Biochemist: How does an antibody grip a site where a tryptophan sits among charged side chains, so that covering a greasy ring also means accommodating its polar neighbours? The target is zebrafish Ly6/PLAUR domain-containing protein 6.

Its sequence is: VQSRDFTEKDIIFLHPSTTPYPGGFKCFTCEDAPDNYECNRWAPDLYCPRESRYCYTHHKMSWDGNTVSVTKRCVPLEDCLQTGCSDIDHEGNRVCTACCEGNICNLPLPRNETDAIFSTTSPINRS

The starting Fv, numbered sequentially along each chain, is: VH: QITLKESGPTLVKPTQTLTLTCTFSGFSLDDDLVDVSWIRQPPGKALEWLALIFFDDDTKNNPSLKSRLTVTKDTSKNQVVLTMTNMDPVDTATYYCARSLRPSYFDYWGQGTLVTVSS VL: DIQMTQSPSSLSTSVGDRVTITCRASQGIYNALAWYQQKPGKAPKLLIYEASSLQSGVASRFSGSGSGTDFTFTISSLQPEDVATYFCQQYLKPPLTFGQGTKLEIK

Modelled complex:
């Protein structure tokens, strides 16, 4: 089975948003998924609590750039103050973290300092 | 009206391969964004999820049964097929197919088919 | 794997009584929980999804609550047609797992 990443098109056609309160939004949510496809495809249909206004991604990679682990969740601002990449051992393994603001904005994985940022850009809207 | 129906043998000998077919009506596997799972229930025991085929034909097997299971889809016949190799008496169960629209909770189930594994 | 444990394993009560069944997950599953009814010889029927949302066409006497690890399923006023086995199911992560079931009977 060949892995492909889950796109925003898949979200819109698979689970139409329902909003439990004004300004409610969803984030992709997973813990220690082996890759982005598994994380995004299996994500439960959950809304973030009011205090958690950002979507978070934690991407652990091996030295050769392969994904080892993905964790995504709703987070408060405090968890987004330290985005970026860091080495986690002497073998070249590293972690990149990113945060974003907007419904389901945490679809892609951060892979380097350019995309491991705290972005307030809204997700791409489909019509 | 959405219905699912399992078909296949009801008696299988140990070591043989089981093939079950799930046939759908009231929705199209080709035009809908649905996932289909196979789930079994041994007599008097809890349900056990076996495998899922996603709307785009990717598959996921229960790791406890990993290489024994193959799930395929034929959208022209509106069918999903489970193949399970090396059957054993412990695999005796009622086998269900069920659909989900993500997340993976199952809004429609087939009636189930009892498969007995014995000589 | 996430294990689901139901309590009680069986219960017997009277028509009109309030019925409560609990389900506990071995780790947090947010509200990614469904409840099913299964009558003898029949397939399961979805009653509740997202821990508390009632499936279309399901009687309003059925309800669910909880989040995290502890979940409760309630029948507000038991009816004769509610004799069945009830199961919870988590769908946070594979493998999908079910509770062992609670057999409900009428005295």
């Amino acid at each position: 089975v060949q892995s492909r990443d889950f796109t925003e098109k898949d979200i819109i056609f698979l689970h139409p948003s329902t909003t439990p309160y004004p300004g409610g939004f969803k984030c992709f949510t997973c813990e220690d998924a082996p890759d982005n496809y598994e994380c995004n495809r299996w994500a439960p249909d959950l809304y973030c609590p009011r205090e958690s206004r950002y979507c978070y991604t934690h991407h652990k990679m091996s030295w050769d750039g392969n994904t080892v682990s993905v964790t995504k969740r709703c987070v408060p601002l405090e968890d987004c103050l330290q985005t970026g990449c860091s080495d986690i051992d002497h073998e070249g393994n590293r972690v990149c973290t990113a945060c974003c603001e907007g419904n389901i904005c945490n679809l892609p994985l951060p892979r380097n300092e350019t995309d491991a940022i705290f972005s307030t850009t809204s997700p791409i809207n489909r019509s | 009206q959405i219905t699912l129906k399992e078909s296949g043998p009801t008696l299988v000998k140990p070591t043989q391969t089981l093939t079950l077919t799930c046939t759908f009506s009231g929705f199209s596997l080709d035009d809908d964004l649905v996932d289909v799972s196979w789930i079994r229930q041994p007599p008097g025991k809890a349900l056990e999820w076996l495998a899922l085929i996603f709307f785009d034909d990717d598959t996921k097997n229960n790791p406890s049964l990993k290489s024994r299971l193959t799930v395929t889809k034929d959208t022209s016949k509106n069918q999903v097929v489970l193949t399970m190799t090396n059957m054993d008496p412990v695999d005796t169960a009622t086998y269900y197919c069920a659909r989900s629209l993500r997340p993976s909770y199952f809004d429609y189930w087939g009636q189930g088919t009892l498969v007995t594994v014995s000589s | 794997d996430i294990q689901m444990t139901q309590s009680p394993s069986s219960l017997s009560t009277s028509v009109g009584d309030r019925v409560t069944i609990t389900c506990r997950a071995s780790q947090g599953i947010y509200n990614a929980l469904a409840w099913y009814q299964q009558k003898p010889g029949k397939a399961p029927k979805l009653l509740i999804y997202e821990a508390s949302s009632l499936q279309s066409g399901v009687a309003s006497r059925f309800s669910g609550s909880g989040s995290g690890t502890d979940f409760t399923f309630t029948i507000s006023s038991l009816q004769p047609e509610d004799v069945a086995t009830y199961f919870c199911q988590q769908y946070l992560k594979p493998p999908l797992t079910f509770g062992q079931g609670t057999k409900l009977e009428i005295k």

Structural biologist: All structures and binding outcomes here come from computation, not experiment. Initially, target W42 is surrounded by heavy-chain L52, F54 and S104 and light-chain P94 and L96. Nearby, heavy-chain D56 pairs with target R4 and R41, and heavy-chain K60 with target E38.

Biochemist: What does heavy-chain F54Y with light-chain P94F do?

Structural biologist: Predicted binding is greatly reduced, so the start remains the incumbent, our best design so far. Both original residues lie against target W42. Phenylalanine may crowd the space proline fills, but the new complex is too uncertain to tell.

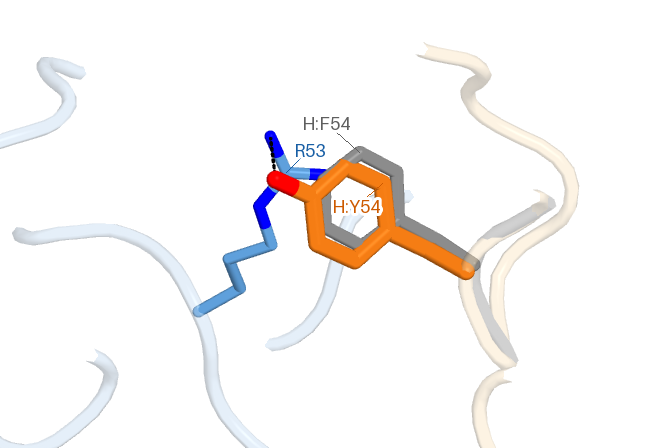
Heavy-chain F54Y, with the old binder overlaid on the new pose, the old side chain gray, the new one orange and target R53 blue. Throughout, dashed lines are the polar contacts of just the one model drawn; the text counts only contacts that most of the models share.

Biochemist: And heavy-chain D35E/F54Y/P103S?

Structural biologist: This design ranks higher and becomes the incumbent. In CDR-H3, P103 rests against target D45, whereas serine hydrogen-bonds to that residue's backbone. Heavy-chain Y54 keeps target R41 but loses W42, and position 35 makes no consistent contact either way. Heavy-chain D58 also gains a salt bridge to target R41. No single change can be credited.

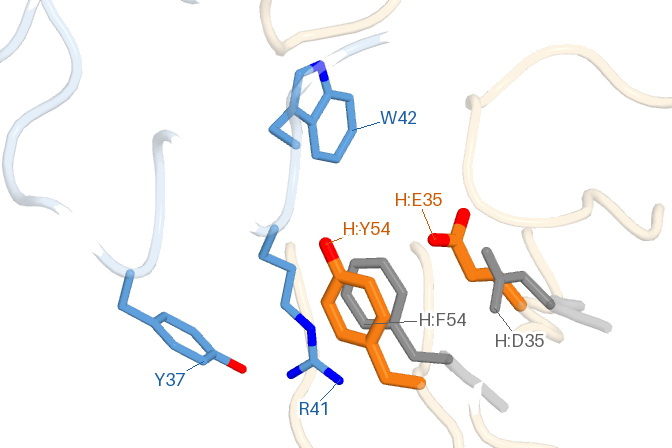
Heavy-chain F54Y and D35E, with target Y37, R41 and W42.

Biochemist: What about heavy-chain F55H/S103P with light-chain N31D?

Structural biologist: It ranks far lower, and the antibody cannot be placed reliably. Heavy-chain F55 and light-chain N31 only graze the target beforehand, so I suspect the proline, which cannot donate serine's hydrogen bond to target D45.

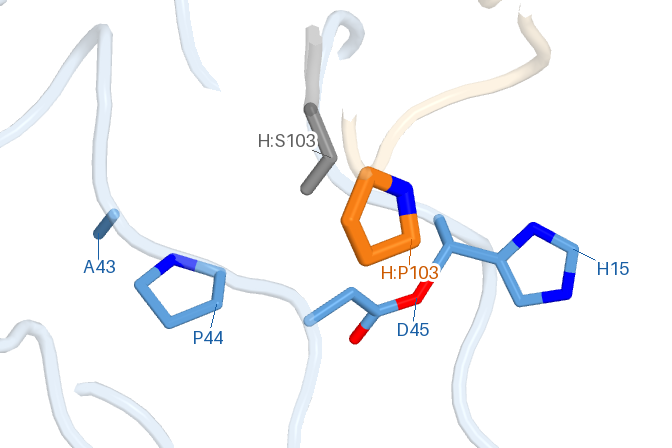
Heavy-chain S103P, with target H15, A43, P44 and D45.

Biochemist: How does heavy-chain L33G/F55Y fare?

Structural biologist: Predicted binding is essentially unchanged, and the incumbent stays. Both positions go from marginal contact to hydrogen bonding: G33 backbone to backbone with target F13, and Y55 with target D10. However, the antibody shifts, and heavy-chain R102 loses its bonds to the backbone of target N40 and R41. Gains and losses may cancel.

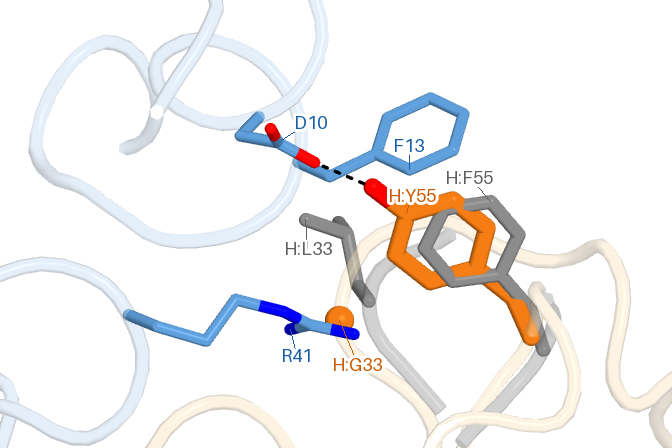
Heavy-chain L33G/F55Y overlaid on the new pose, with target D10, F13 and R41.

Biochemist: Take heavy-chain D32Q/F55W with light-chain P94I.

Structural biologist: By the model, that is much less likely to bind, and no dependable arrangement emerges. Of the replaced residues, only light-chain P94 sits firmly on the target, at W42. Branched isoleucine may fit there less well than the compact proline ring.

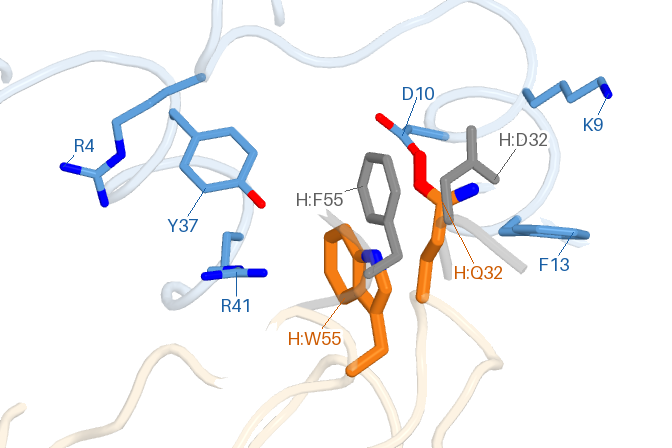
Heavy-chain D32Q/F55W, with target R4, K9, D10, F13, Y37 and R41.

Biochemist: And heavy-chain S103R with light-chain N31S/P94L?

Structural biologist: The modelled interaction gets much weaker, leaving the new contacts uncertain. The design replaces both the serine bonded to target D45 and the proline against target W42 with larger residues, so either could be responsible.

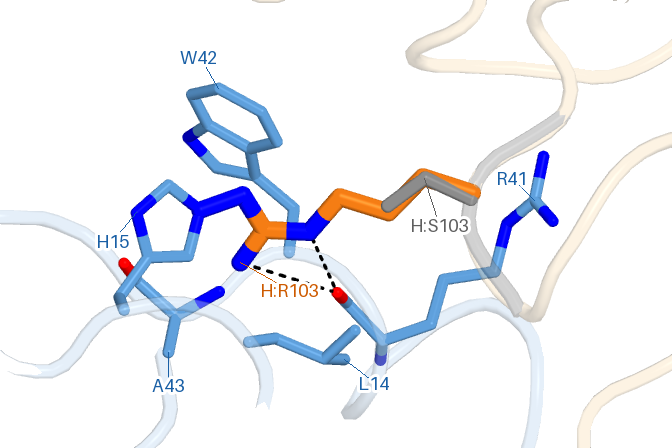
Heavy-chain S103R overlaid on the new pose, with target L14, H15, R41, W42 and A43.

Biochemist: What happens with heavy-chain Y54F alone?

Structural biologist: It ranks about level, so tyrosine stays. Phenylalanine touches target W42 as well as R41, while heavy-chain D58 loses its salt bridge to R41. The hydroxyl seems dispensable, which suggests the earlier gain owes more to heavy-chain P103S or D35E.

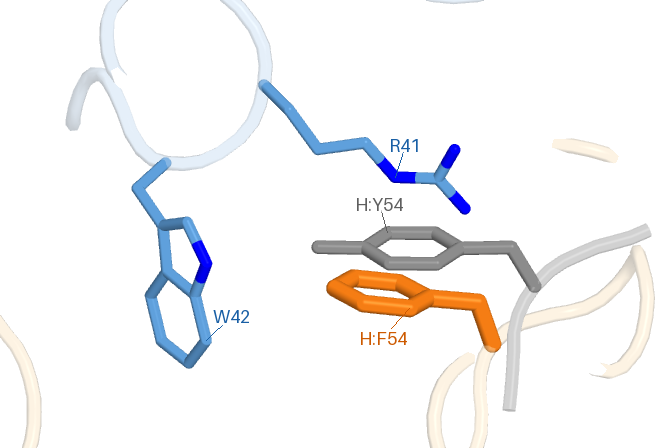
Heavy-chain Y54F, with target R41 and W42.

Biochemist: How about heavy-chain R102N/S103Q with light-chain K93H?

Structural biologist: Predicted binding falls sharply, with no trustworthy placement. In the incumbent, heavy-chain R102 hydrogen-bonds to the backbone of target N40, R41 and A43. Asparagine is probably too short to do likewise, although replacing the neighbouring serine may also matter. Light-chain K93 only skims the target beforehand.

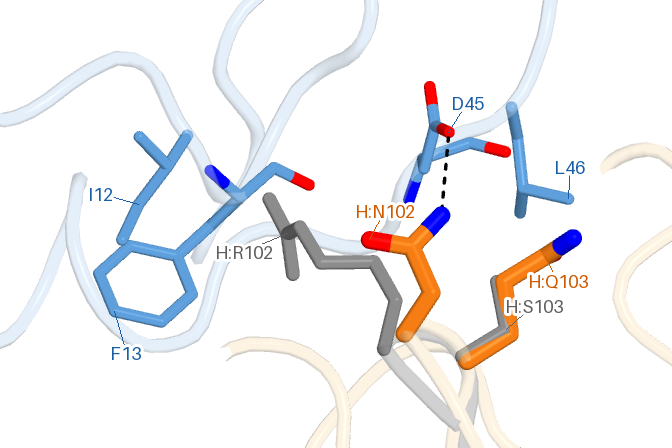
Heavy-chain R102N/S103Q overlaid on the new pose, with target I12, F13, D45 and L46.

Biochemist: And heavy-chain F55W by itself?

Structural biologist: The modelled interaction holds steady, and the incumbent stays. Either ring merely brushes target R41. This suggests that the earlier design containing this tryptophan suffers from its other changes, plausibly light-chain P94I.

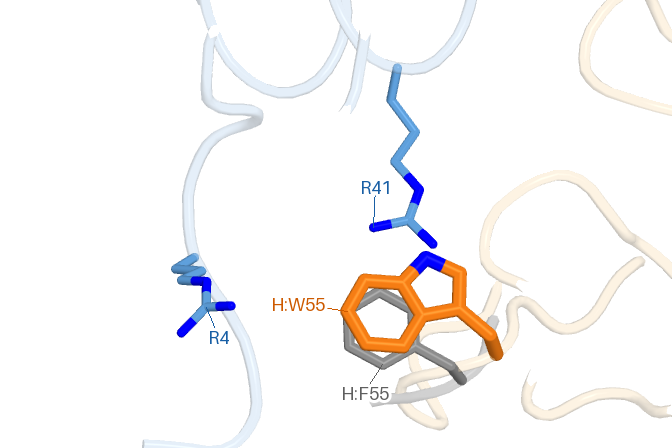
Heavy-chain F55W, with target R4 and R41.

Biochemist: What comes of heavy-chain D31L/Y54F/D58V?

Structural biologist: It ranks lower. In CDR-H2, D58 hydrogen-bonds to target Y37 and pairs with target R41, and a valine side chain can do neither. The antibody sits differently, with heavy-chain V58 against target D35 and heavy-chain F54 against target N36 and Y37. Since position 31 makes no lasting contact and Y54F alone is neutral, the lost carboxylate at 58 is the likeliest cause.

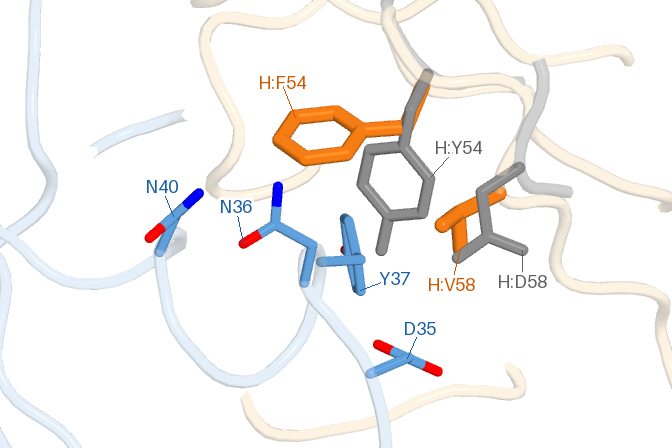
Heavy-chain Y54F/D58V overlaid on the new pose, with target D35, N36, Y37 and N40.

Biochemist: What about heavy-chain S104V?

Structural biologist: Predicted binding is improved, making this the incumbent. Serine hardly reaches target W42, whereas valine settles against it. Its methyl groups probably suit the indole ring better than a hydroxyl does, even though heavy-chain L52 loses contact with that tryptophan.

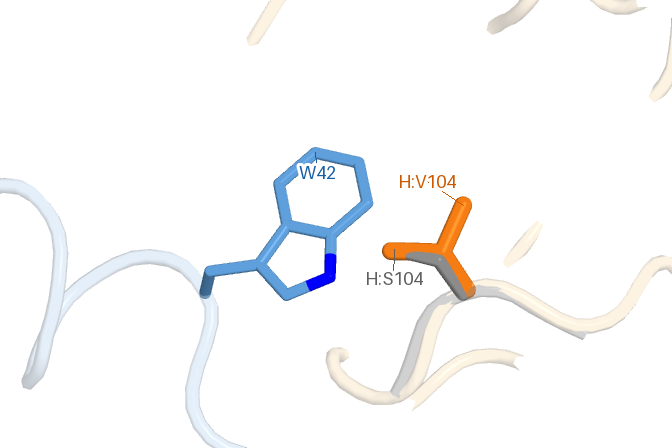
Heavy-chain S104V overlaid on the new pose, with target W42.

Biochemist: And heavy-chain F55Y on that background?

Structural biologist: The ranking hardly moves, so the change is not kept. Tyrosine stays peripheral, like phenylalanine. Salt bridges appear from heavy-chain D32 to target K9 and from heavy-chain D56 to target R4, without evident benefit.

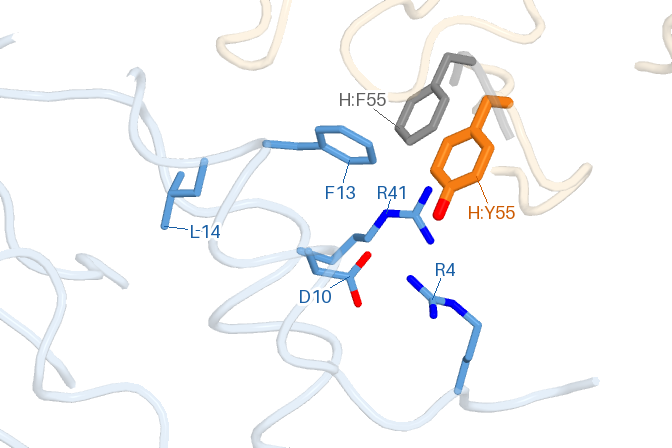
Heavy-chain F55Y, with target R4, D10, F13, L14 and R41.

Biochemist: How does heavy-chain D31L/S103R/V104S do?

Structural biologist: It ranks far lower. Heavy-chain R103 trades serine's bond to target D45 for other backbone bonds, but brings its positive charge close to target R41. The antibody shifts, separating heavy-chain D56 from target R41 and breaking heavy-chain D58's bond to target Y37. Repulsion and the loss of valine may both contribute, while position 31 still has no regular partner.

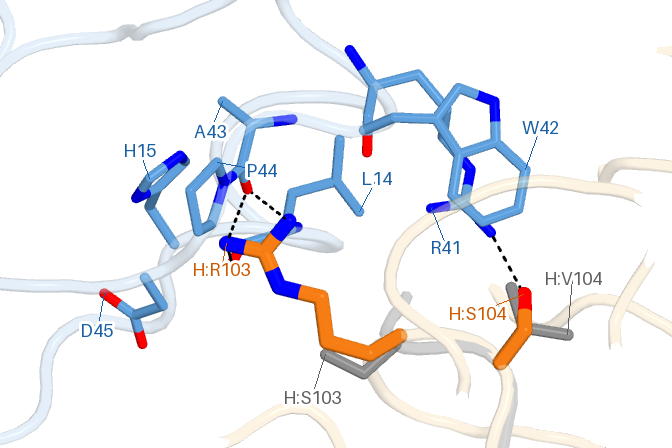
Heavy-chain S103R/V104S overlaid on the new pose, with target residues including L14, R41, W42 and D45.

Biochemist: And heavy-chain F55H with light-chain N31T?

Structural biologist: The modelled interaction gets slightly stronger, and both changes are kept. Before and after, heavy-chain position 55 only grazes target R41, as light-chain position 31 does target L46. The contacts do not explain this small gain.

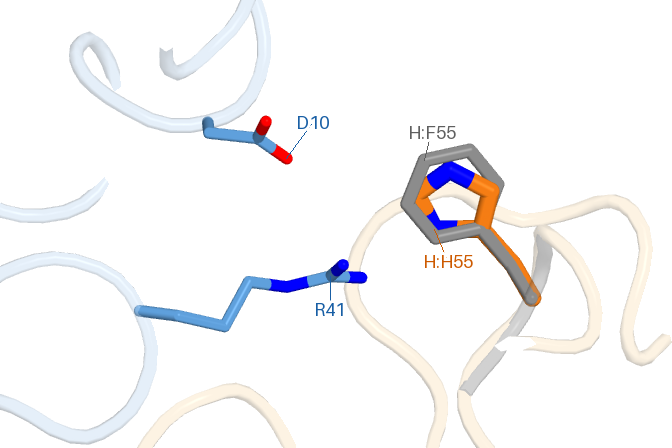
Heavy-chain F55H overlaid on the new pose, with target D10 and R41.

Biochemist: Which design is best overall?

Structural biologist: That one, carrying heavy-chain D35E/F54Y/F55H/P103S/S104V and light-chain N31T. It ranks far above the start, though its predicted interface is only moderately confident.

Its sequence is: VH: QITLKESGPTLVKPTQTLTLTCTFSGFSLDDDLVEVSWIRQPPGKALEWLALIYHDDDTKNNPSLKSRLTVTKDTSKNQVVLTMTNMDPVDTATYYCARSLRSVYFDYWGQGTLVTVSS VL: DIQMTQSPSSLSTSVGDRVTITCRASQGIYTALAWYQQKPGKAPKLLIYEASSLQSGVASRFSGSGSGTDFTFTISSLQPEDVATYFCQQYLKPPLTFGQGTKLEIK

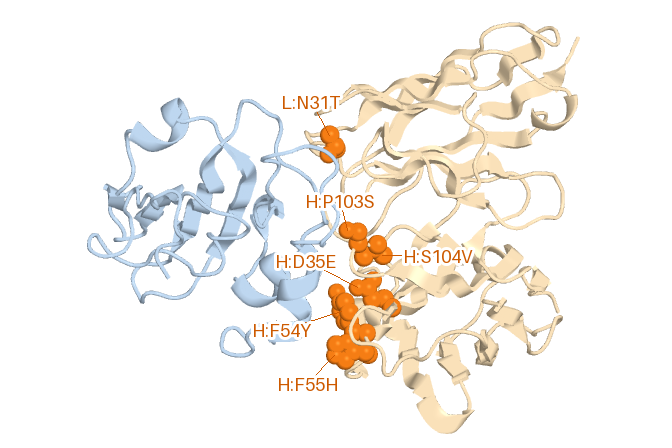
The final complex, with the target pale blue, the binder pale orange and side chains that differ from the start as orange spheres.

Biochemist: So what does this target want from a binder?

Structural biologist: The predictions favor compact nonpolar side chains around target W42: heavy-chain V104, the only gain traced to a single change, and light-chain P94, alongside light-chain L96 and heavy-chain W49. They favor complementary charges nearby, with heavy-chain D56 and D58 facing target R4 and R41, and heavy-chain K60 facing target E38. Heavy-chain position 103 seems to suit a small hydrogen-bond donor for the target D45 backbone, while heavy-chain 54 and 55 tolerate different aromatic rings.

They disfavor larger residues at light-chain 94, arginine at heavy-chain 103 and removal of the heavy-chain D58 carboxylate. Shortening heavy-chain R102 may also be risky, though it is not among the final contacts. Each of these cautions is inferred from designs with several changes at once.